The target is an SHSP domain-containing protein from bacteria; small heat shock proteins are chaperones that help keep damaged proteins from clumping. The binder is a 93-residue minibinder built from helices. Its structures are predicted, and each verdict on its binding is computed from them; nothing here is measured.

Target sequence: MPVIDERLSSPAHTSEHDPSNIFPESQVYLCSQASRLRVNETVWHPPTDVYETSDCYFVKIELGGVVREEILVTYEDGILAFRGRRSNTCSVNKIRYRQAEIKYGLFEVCLRLPDDVDINGIRVSYSNGFLEAALPKQRDRLTQTTRVAIQIG

Starting binder: SKLTIAEVFYTFLRRAGVKSAEAVRMIFEFLRGVREGKSLEEIRKEANESFAAQMAAIKKLPPKEYKKAKKSLKREKRDYIALINIYQLYLNN

The starting binder lays its first two helices across target strands. On helix 1, binder Tyr10 packs on the target's Leu72, Thr74, Glu76 and Val148, and binder Arg14 forms a salt bridge with target Glu76. On helix 2, binder Phe28 covers the target's Leu72 and Leu106, and binder Arg35 pairs with target Glu70. The N-terminal loop reaches target Gln151.

This design is the first baseline. Each variant changes the current baseline, and replaces it only if predicted to bind better.

## Variant 1: A21L and V24T

Both changes are on helix 2. Ala21 barely reaches the target's Ser32 and Ala34, while Val24 packs on target Arg83. Is A21L with V24T expected to increase the affinity of the binder for the target?

Yes, an increase is expected, and both changes join the baseline. Leu21 now packs on target Val43, and Thr24 stays on Arg83. The binder shifts, giving up its loop contacts with the target's Gln151 and Glu69, while binder Arg25 gains target Leu106. The larger apolar side chain at 21 probably helps, though the pair is not separated.

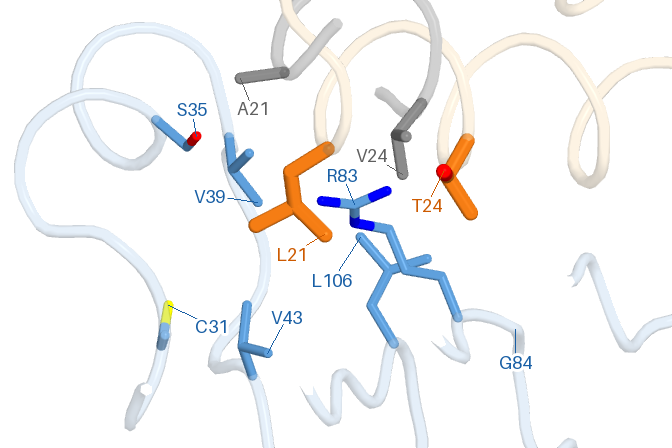
A21L and V24T near target Val43, Arg83 and Leu106, with the old side chains gray, the new ones orange and the target's residues blue. These views use one predicted model apiece and draw its polar contacts as dashes; the text follows the consensus of the predictions, so the two can differ.

## Variant 2: R14V and F28E

Arg14 holds its salt bridge with target Glu76, and Phe28 packs on the target's Glu70, Ile71, Leu72 and Gly84. Characterise the predicted effect of R14V plus F28E on binding.

Strongly unfavourable: predicted binding suffers badly, and the model no longer settles on a trustworthy placement, so no new contacts can be read. A likely reason is charge: R14V removes the partner of target Glu76, and F28E sets a negative group near target Glu70.

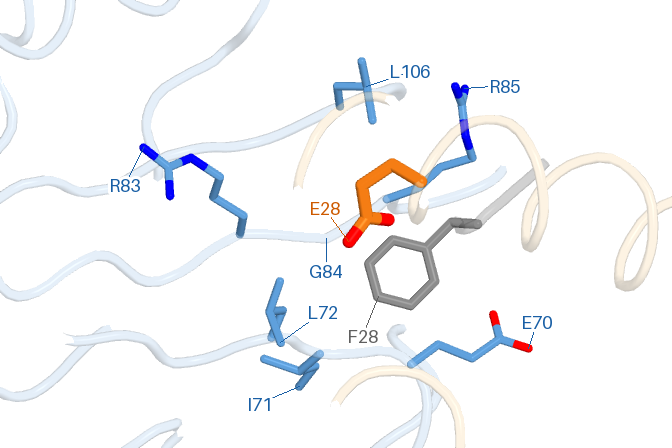
F28E, with target Glu70, Leu72, Gly84 and Leu106 among the residues drawn.

## Variant 3: E7I and R25E

Glu7, on helix 1, packs on target Ala149. Arg25, on helix 2, packs on target Leu106. Is the E7I and R25E variant predicted to be the better binder here?

No, it is predicted to be far worse. Yet Ile7 still packs on Ala149 and Glu25 on Leu106. Leu21 trades target Val43 for Glu108, a modest rearrangement. The contacts do not account for so large a drop.

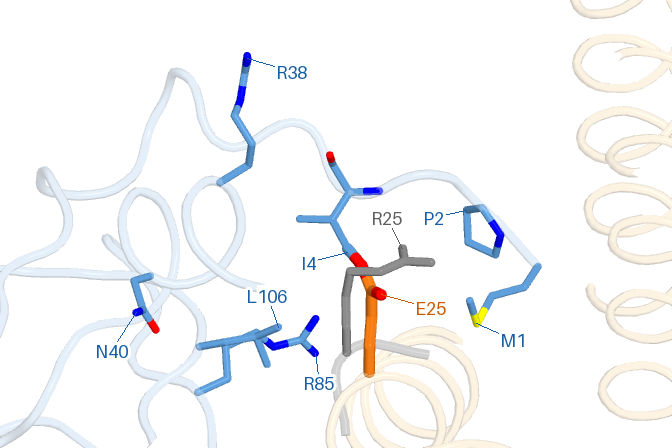
R25E, with target Arg38, Arg85 and Leu106 among the residues drawn.

## Variant 4: L21F and E22D

Leu21 packs on target Val43; its neighbour Glu22 has no steady contact with the target. True or false: the L21F and E22D variant is predicted to bind the target less tightly than the baseline does?

True, and by a wide margin. Phe21 touches more of the target than Leu21 did, namely Gln33, Ala34, Val43 and Leu106, while Asp22 only grazes Ser35. More contact is not rewarded here; the ring may simply be too bulky for the site.

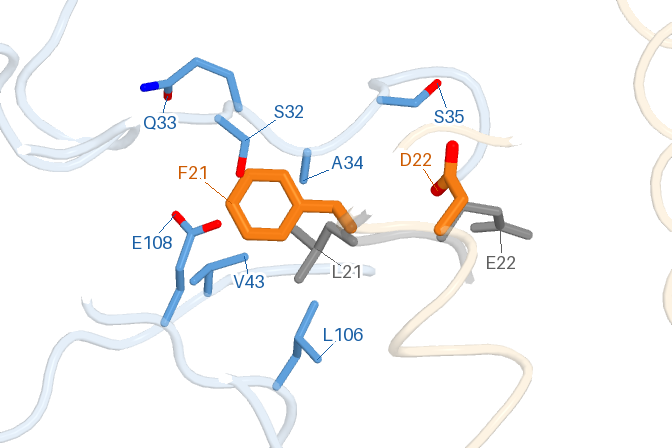
L21F and E22D, with target Ser35, Val43 and Leu106 among the residues drawn.

## Variant 5: S1N and K19I

Ser1, in the N-terminal loop, lies at the edge of target Gln151. Lys19, in the loop before helix 2, has no steady target contact. Should S1N with K19I be prioritized when choosing which binders to make?

No, deprioritize it; predicted binding falls sharply. Asn1 loses even the slight contact with Gln151, while Ile19 gains one with target Gln33. Neither change looks big enough to explain the result.

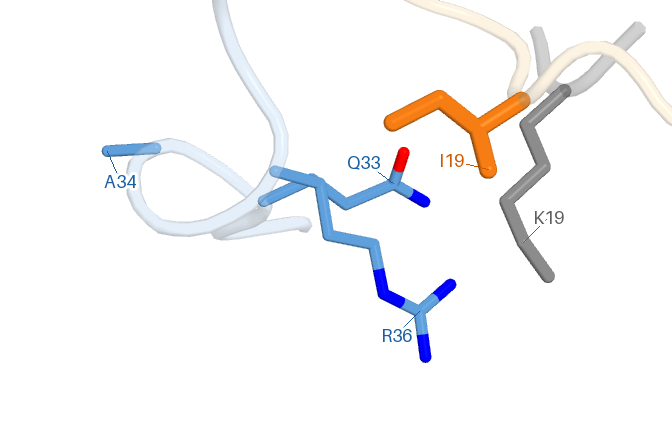
K19I near target Gln33, Ala34 and Arg36.

## Variant 6: R25L and R35I

Arg25 packs on target Leu106, and Arg35, further along helix 2, holds a salt bridge with target Glu70. Is R25L with R35I expected to increase the affinity of the binder for the target?

No; a large decrease is expected. Leu25 keeps Leu106, but Ile35 has no steady contact, and Tyr10 loses the target's Glu76 and Val148. An apolar side chain cannot replace the charge pairing with Glu70, which is a plausible part of the loss.

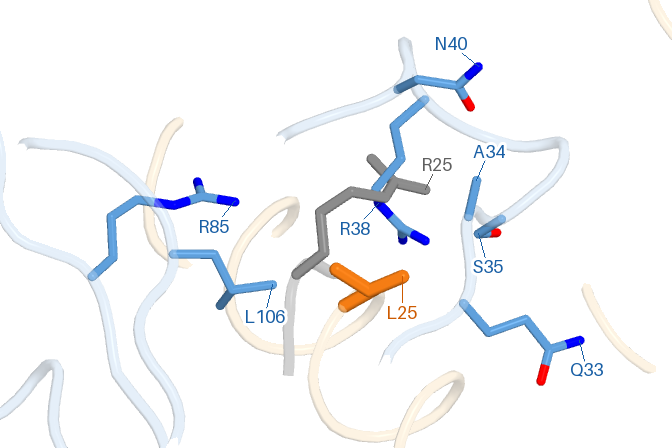
R25L, with target Arg38, Arg85 and Leu106 among the residues drawn.

## Variant 7: E22K and R25Q

Glu22 still lacks a steady contact, and Arg25 rests on target Leu106. Characterise the predicted effect of E22K plus R25Q on binding.

Unfavourable: predicted binding suffers. Gln25 stays on Leu106, and Lys22 comes just within reach of target Arg38. Bringing two positive groups together may cost something, though the contacts are too faint to settle it.

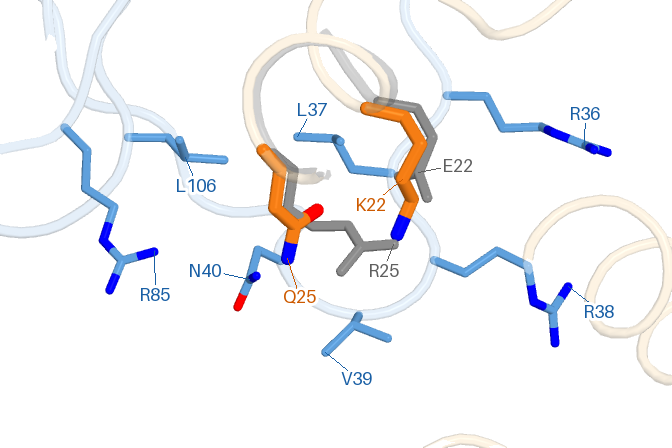
R25Q and E22K, with target Arg38, Arg85 and Leu106 among the residues drawn.

## Variant 8: E22D and R25L

The same two positions, with the same starting contacts, now take a shorter acid and an apolar side chain. Is the E22D and R25L variant predicted to be the better binder here?

No, it is predicted to be worse. Asp22 packs on target Ser35 and Leu25 keeps Leu106, but Leu21 loses target Val43. That lost apolar contact may contribute.

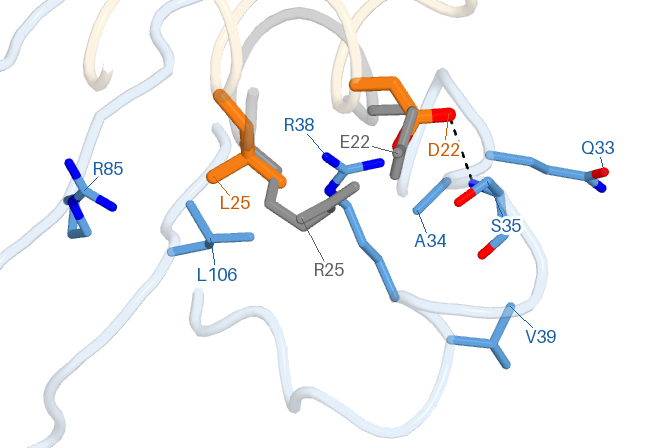
R25L and E22D, with target Ser35, Arg38 and Leu106 among the residues drawn.

## Variant 9: E7D and E29N

Glu7 packs on target Ala149, and Glu29, on helix 2, barely reaches target Arg85. True or false: the E7D and E29N variant is predicted to bind the target less tightly than the baseline does?

True, it is predicted to bind less tightly, even though both new residues gain hydrogen bonds, Asp7 with target Gln151 and Asn29 with Arg85. The binder also shifts: Tyr10 leaves target Val148, and Arg14 comes close to target Arg147. That crowding of like charges may offset the gains.

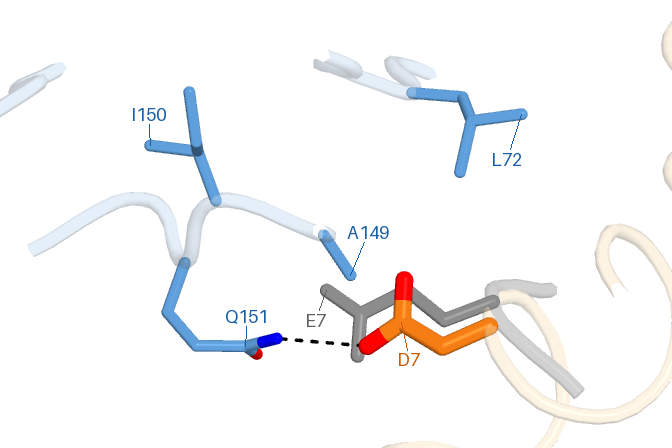
E7D near target Leu72, Ala149, Ile150 and Gln151.

## Variant 10: T11E and L21D

Thr11, on helix 1, brushes target Val148, and Leu21 packs on target Val43. Should T11E with L21D be prioritized when choosing which binders to make?

No, deprioritize it; predicted binding falls. Asp21 forms a salt bridge with target Arg83, and the shifted binder regains loop contacts with Gln151 and Glu69. Glu11 barely meets target Ala149, however, and Tyr10 loses target Glu76. A charged side chain probably serves poorly where Leu21 made apolar contact.

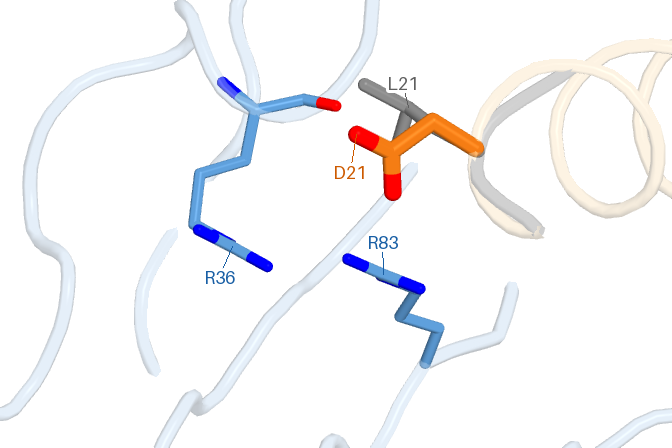
L21D near target Arg36 and Arg83, with the old binder laid onto the new pose.

## Variant 11: E22W and R25D

Glu22 has no steady target contact; Arg25 packs on target Leu106. Is E22W with R25D expected to increase the affinity of the binder for the target?

No; a large decrease is expected. On paper the contacts improve: Trp22 packs on the target's Arg36 and Arg38, and Asp25 forms salt bridges with Arg38 and Arg85 while keeping Leu106. Tyr10 does lose target Val148, but the contacts leave most of the drop unexplained.

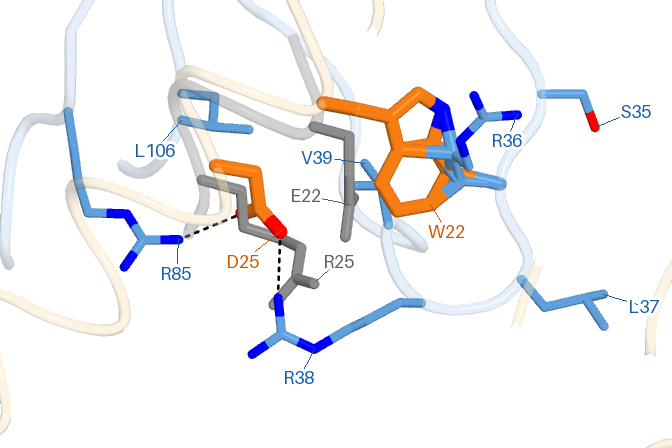
R25D and E22W, with target Arg36, Arg38, Arg85 and Leu106 among the residues drawn.

## Variant 12: S20P and A57E

Ser20, at the start of helix 2, barely reaches the target's Glu76 and Arg83. Ala57, on helix 3, has no steady target contact. Characterise the predicted effect of S20P plus A57E on binding.

Favourable: predicted binding improves, and both changes join the baseline. Pro20 packs on Arg83, while Glu57 still touches nothing on the target. Elsewhere, the binder's own Glu76 gains a salt bridge with target Arg38. Proline's apolar ring may suit the spot better than serine, but the share owed to A57E is unknown.

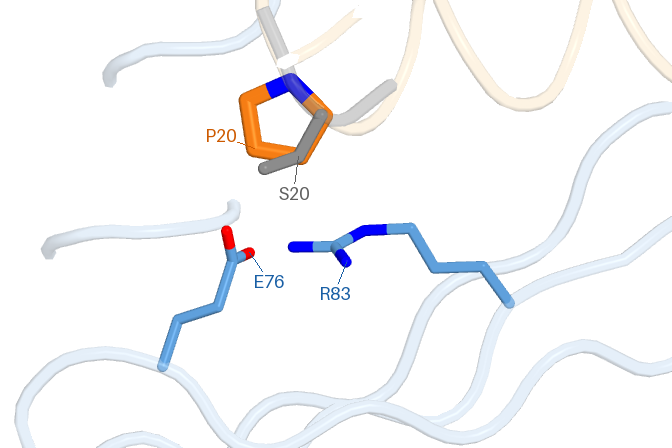
S20P near target Glu76 and Arg83.

## Variant 13: F28L and E29T

Phe28 packs on the target's Glu70, Leu72 and Gly84; Glu29 barely reaches target Arg85. Is the F28L and E29T variant predicted to be the better binder here?

Yes, it is predicted to be better, and both changes join the baseline. Leu28 keeps Glu70 and Gly84, and its backbone hydrogen-bonds to Arg85, as does Thr29. Binder Arg32 gains a salt bridge with target Glu70. The added polar and charged links probably outweigh the lost aromatic ring.

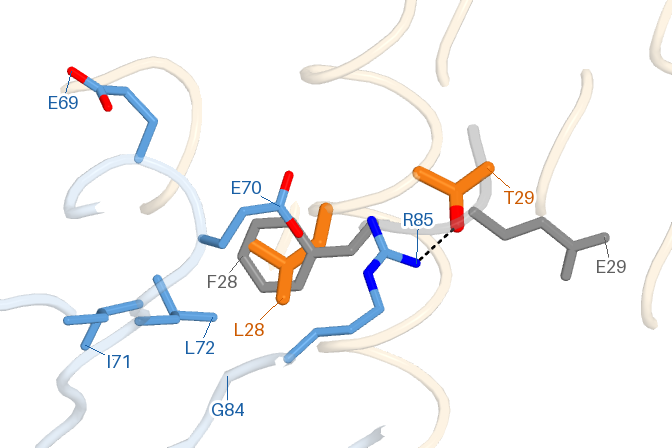
F28L and E29T, with target Glu70, Leu72, Gly84 and Arg85 among the residues drawn.

## Variant 14: E7K and P20R

Glu7 now holds a salt bridge with target Arg147 and packs on Ala149. Pro20 packs on target Arg83. True or false: the E7K and P20R variant is predicted to bind the target less tightly than the baseline does?

True, it is predicted to bind less tightly. Lys7 keeps Ala149 but not the salt bridge. Arg20 pairs with target Glu76, yet sits close to Arg83. Both changes put positive charge near a target arginine, a likely cost.

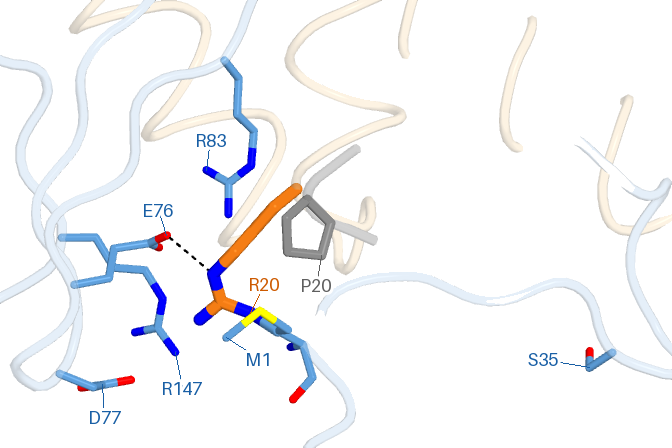
P20R, with target Glu76, Arg83 and Arg147 among the residues drawn.

## Variant 15: T4S and T29D

Thr4, in the N-terminal loop, packs on target Gln151, and Thr29 hydrogen-bonds to target Arg85. Should T4S with T29D be prioritized when choosing which binders to make?

No particular reason; predicted binding is about the same, and the baseline stays. Asp29 turns the link to Arg85 into a salt bridge, while Ser4 barely reaches Gln151. The gain and the loss may roughly cancel.

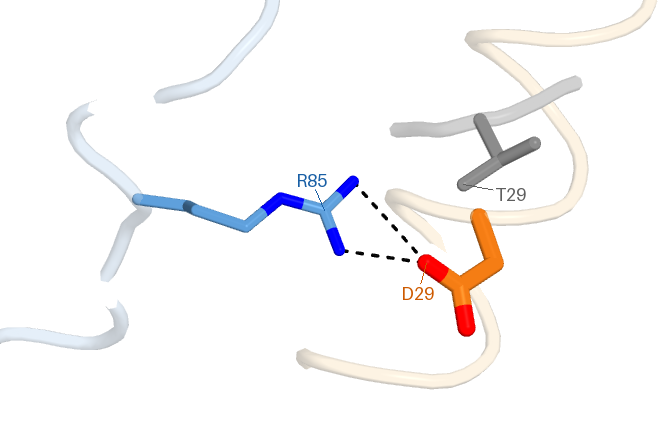
T29D near target Arg85.

## Variant 16: L3I and R25M

Leu3, in the N-terminal loop, has no steady target contact. Arg25 packs on target Leu106 but lies close to target Arg38, a like charge. Is L3I with R25M expected to increase the affinity of the binder for the target?

No; little or no change is expected. Met25 packs on both Arg38 and Leu106, and Ile3 remains without contact. Removing the like charge may help, but binder Arg32 loses its hydrogen bond to target Ser87, and Gln54 its bond to Arg38.

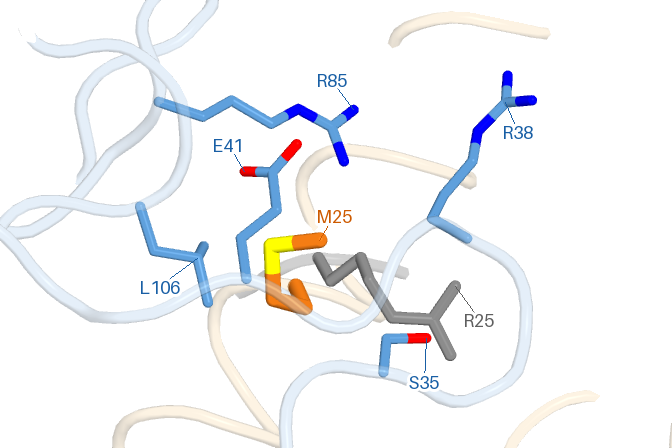
R25M, with target Arg38, Arg85 and Leu106 among the residues drawn.

## Variant 17: L21A and Q54N

Leu21 packs on the target's Val43, Arg83 and Leu106, and Gln54, on helix 3, hydrogen-bonds to target Arg38. Characterise the predicted effect of L21A plus Q54N on binding.

Unfavourable: predicted binding suffers. Ala21 only skims its surroundings, and Asn54 barely reaches Arg38. Both side chains are shorter than those they replace, and lost reach is the likely reason.

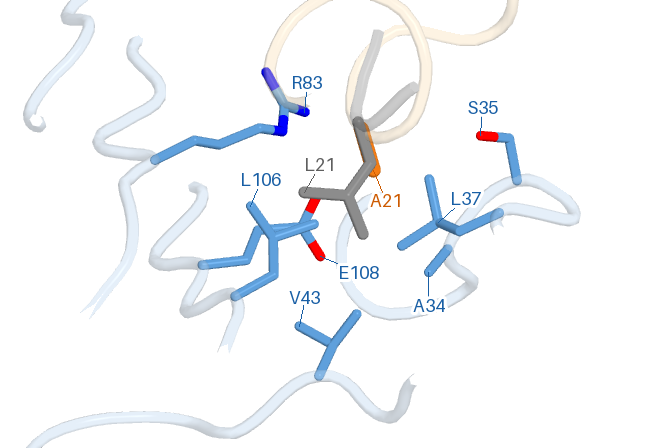
L21A, with target Val43, Arg83 and Leu106 among the residues drawn.

## Variant 18: Y10E and T29V

Tyr10 packs on the target's Leu72, Thr74, Glu76 and Val148 and hydrogen-bonds to Glu76. Thr29 hydrogen-bonds to target Arg85. Is the Y10E and T29V variant predicted to be the better binder here?

No, it is predicted to be far worse. Glu10 forms a salt bridge with target Arg147, but Tyr10's packing is gone, Val29 barely touches Arg85, and the shifted binder loses Arg14's salt bridge with target Glu76. One new charge pair probably cannot repay the loss of a broad aromatic contact.

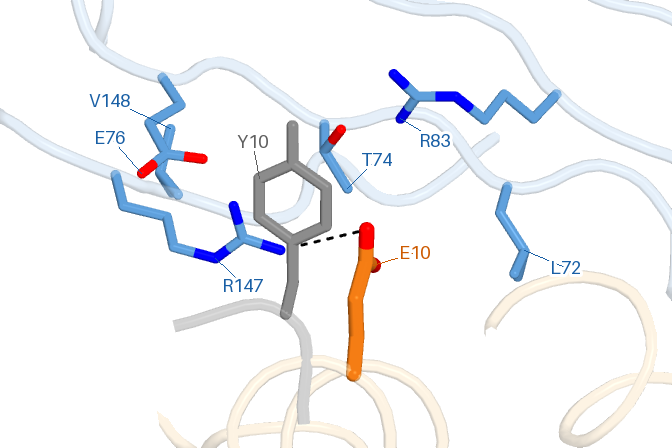
Y10E, with target Leu72, Glu76, Arg147 and Val148 among the residues drawn.

## What this target wants from a binder

The last baseline is the best design overall. It carries A21L, V24T, S20P, A57E, F28L and E29T, and is predicted to bind far better than the starting binder.

Final binder: SKLTIAEVFYTFLRRAGVKPLEATRMILTFLRGVREGKSLEEIRKEANESFAAQMAEIKKLPPKEYKKAKKSLKREKRDYIALINIYQLYLNN

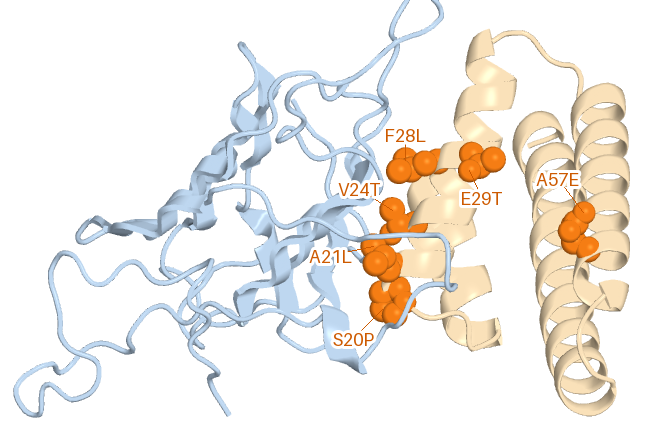
The whole final complex, with the target pale blue, the binder pale orange and the side chains that differ from the start shown as orange spheres.

The predictions favor two helices that match a mixed surface, with apolar patches set among charges. Because changes came in pairs, most lessons about single positions stay tentative.

At position 10, they favor a tyrosine spread over target Leu72, Thr74, Glu76 and Val148; glutamate there came with a steep loss. At 21, they favor leucine against target Val43, Arg83 and Leu106. Alanine, phenylalanine and aspartate all accompanied losses, which suggests a medium-sized apolar side chain. At 20, proline against target Arg83 looks better than arginine. At 28, leucine or phenylalanine fits, whereas glutamate appeared in a failed pair.

Charges should face their opposites. Arginines at 14 and 35 answer target Glu76 and Glu70, and both variants that removed one fell far. Position 29 favors a side chain that can bond to target Arg85: threonine and aspartate score alike, though asparagine did so in a losing pair. Glutamate at 7 is worth keeping, since isoleucine, aspartate and lysine all came with losses.

Position 25 is less clear. Every residue tried keeps target Leu106, yet only methionine holds level with arginine, and it was tested in a later baseline. Position 22 gave no gain with lysine, aspartate or tryptophan.

What to avoid, then, is positive charge crowding the target's arginines, acids placed in the apolar contacts, and trust in contact gains alone: several losing variants added salt bridges or packing.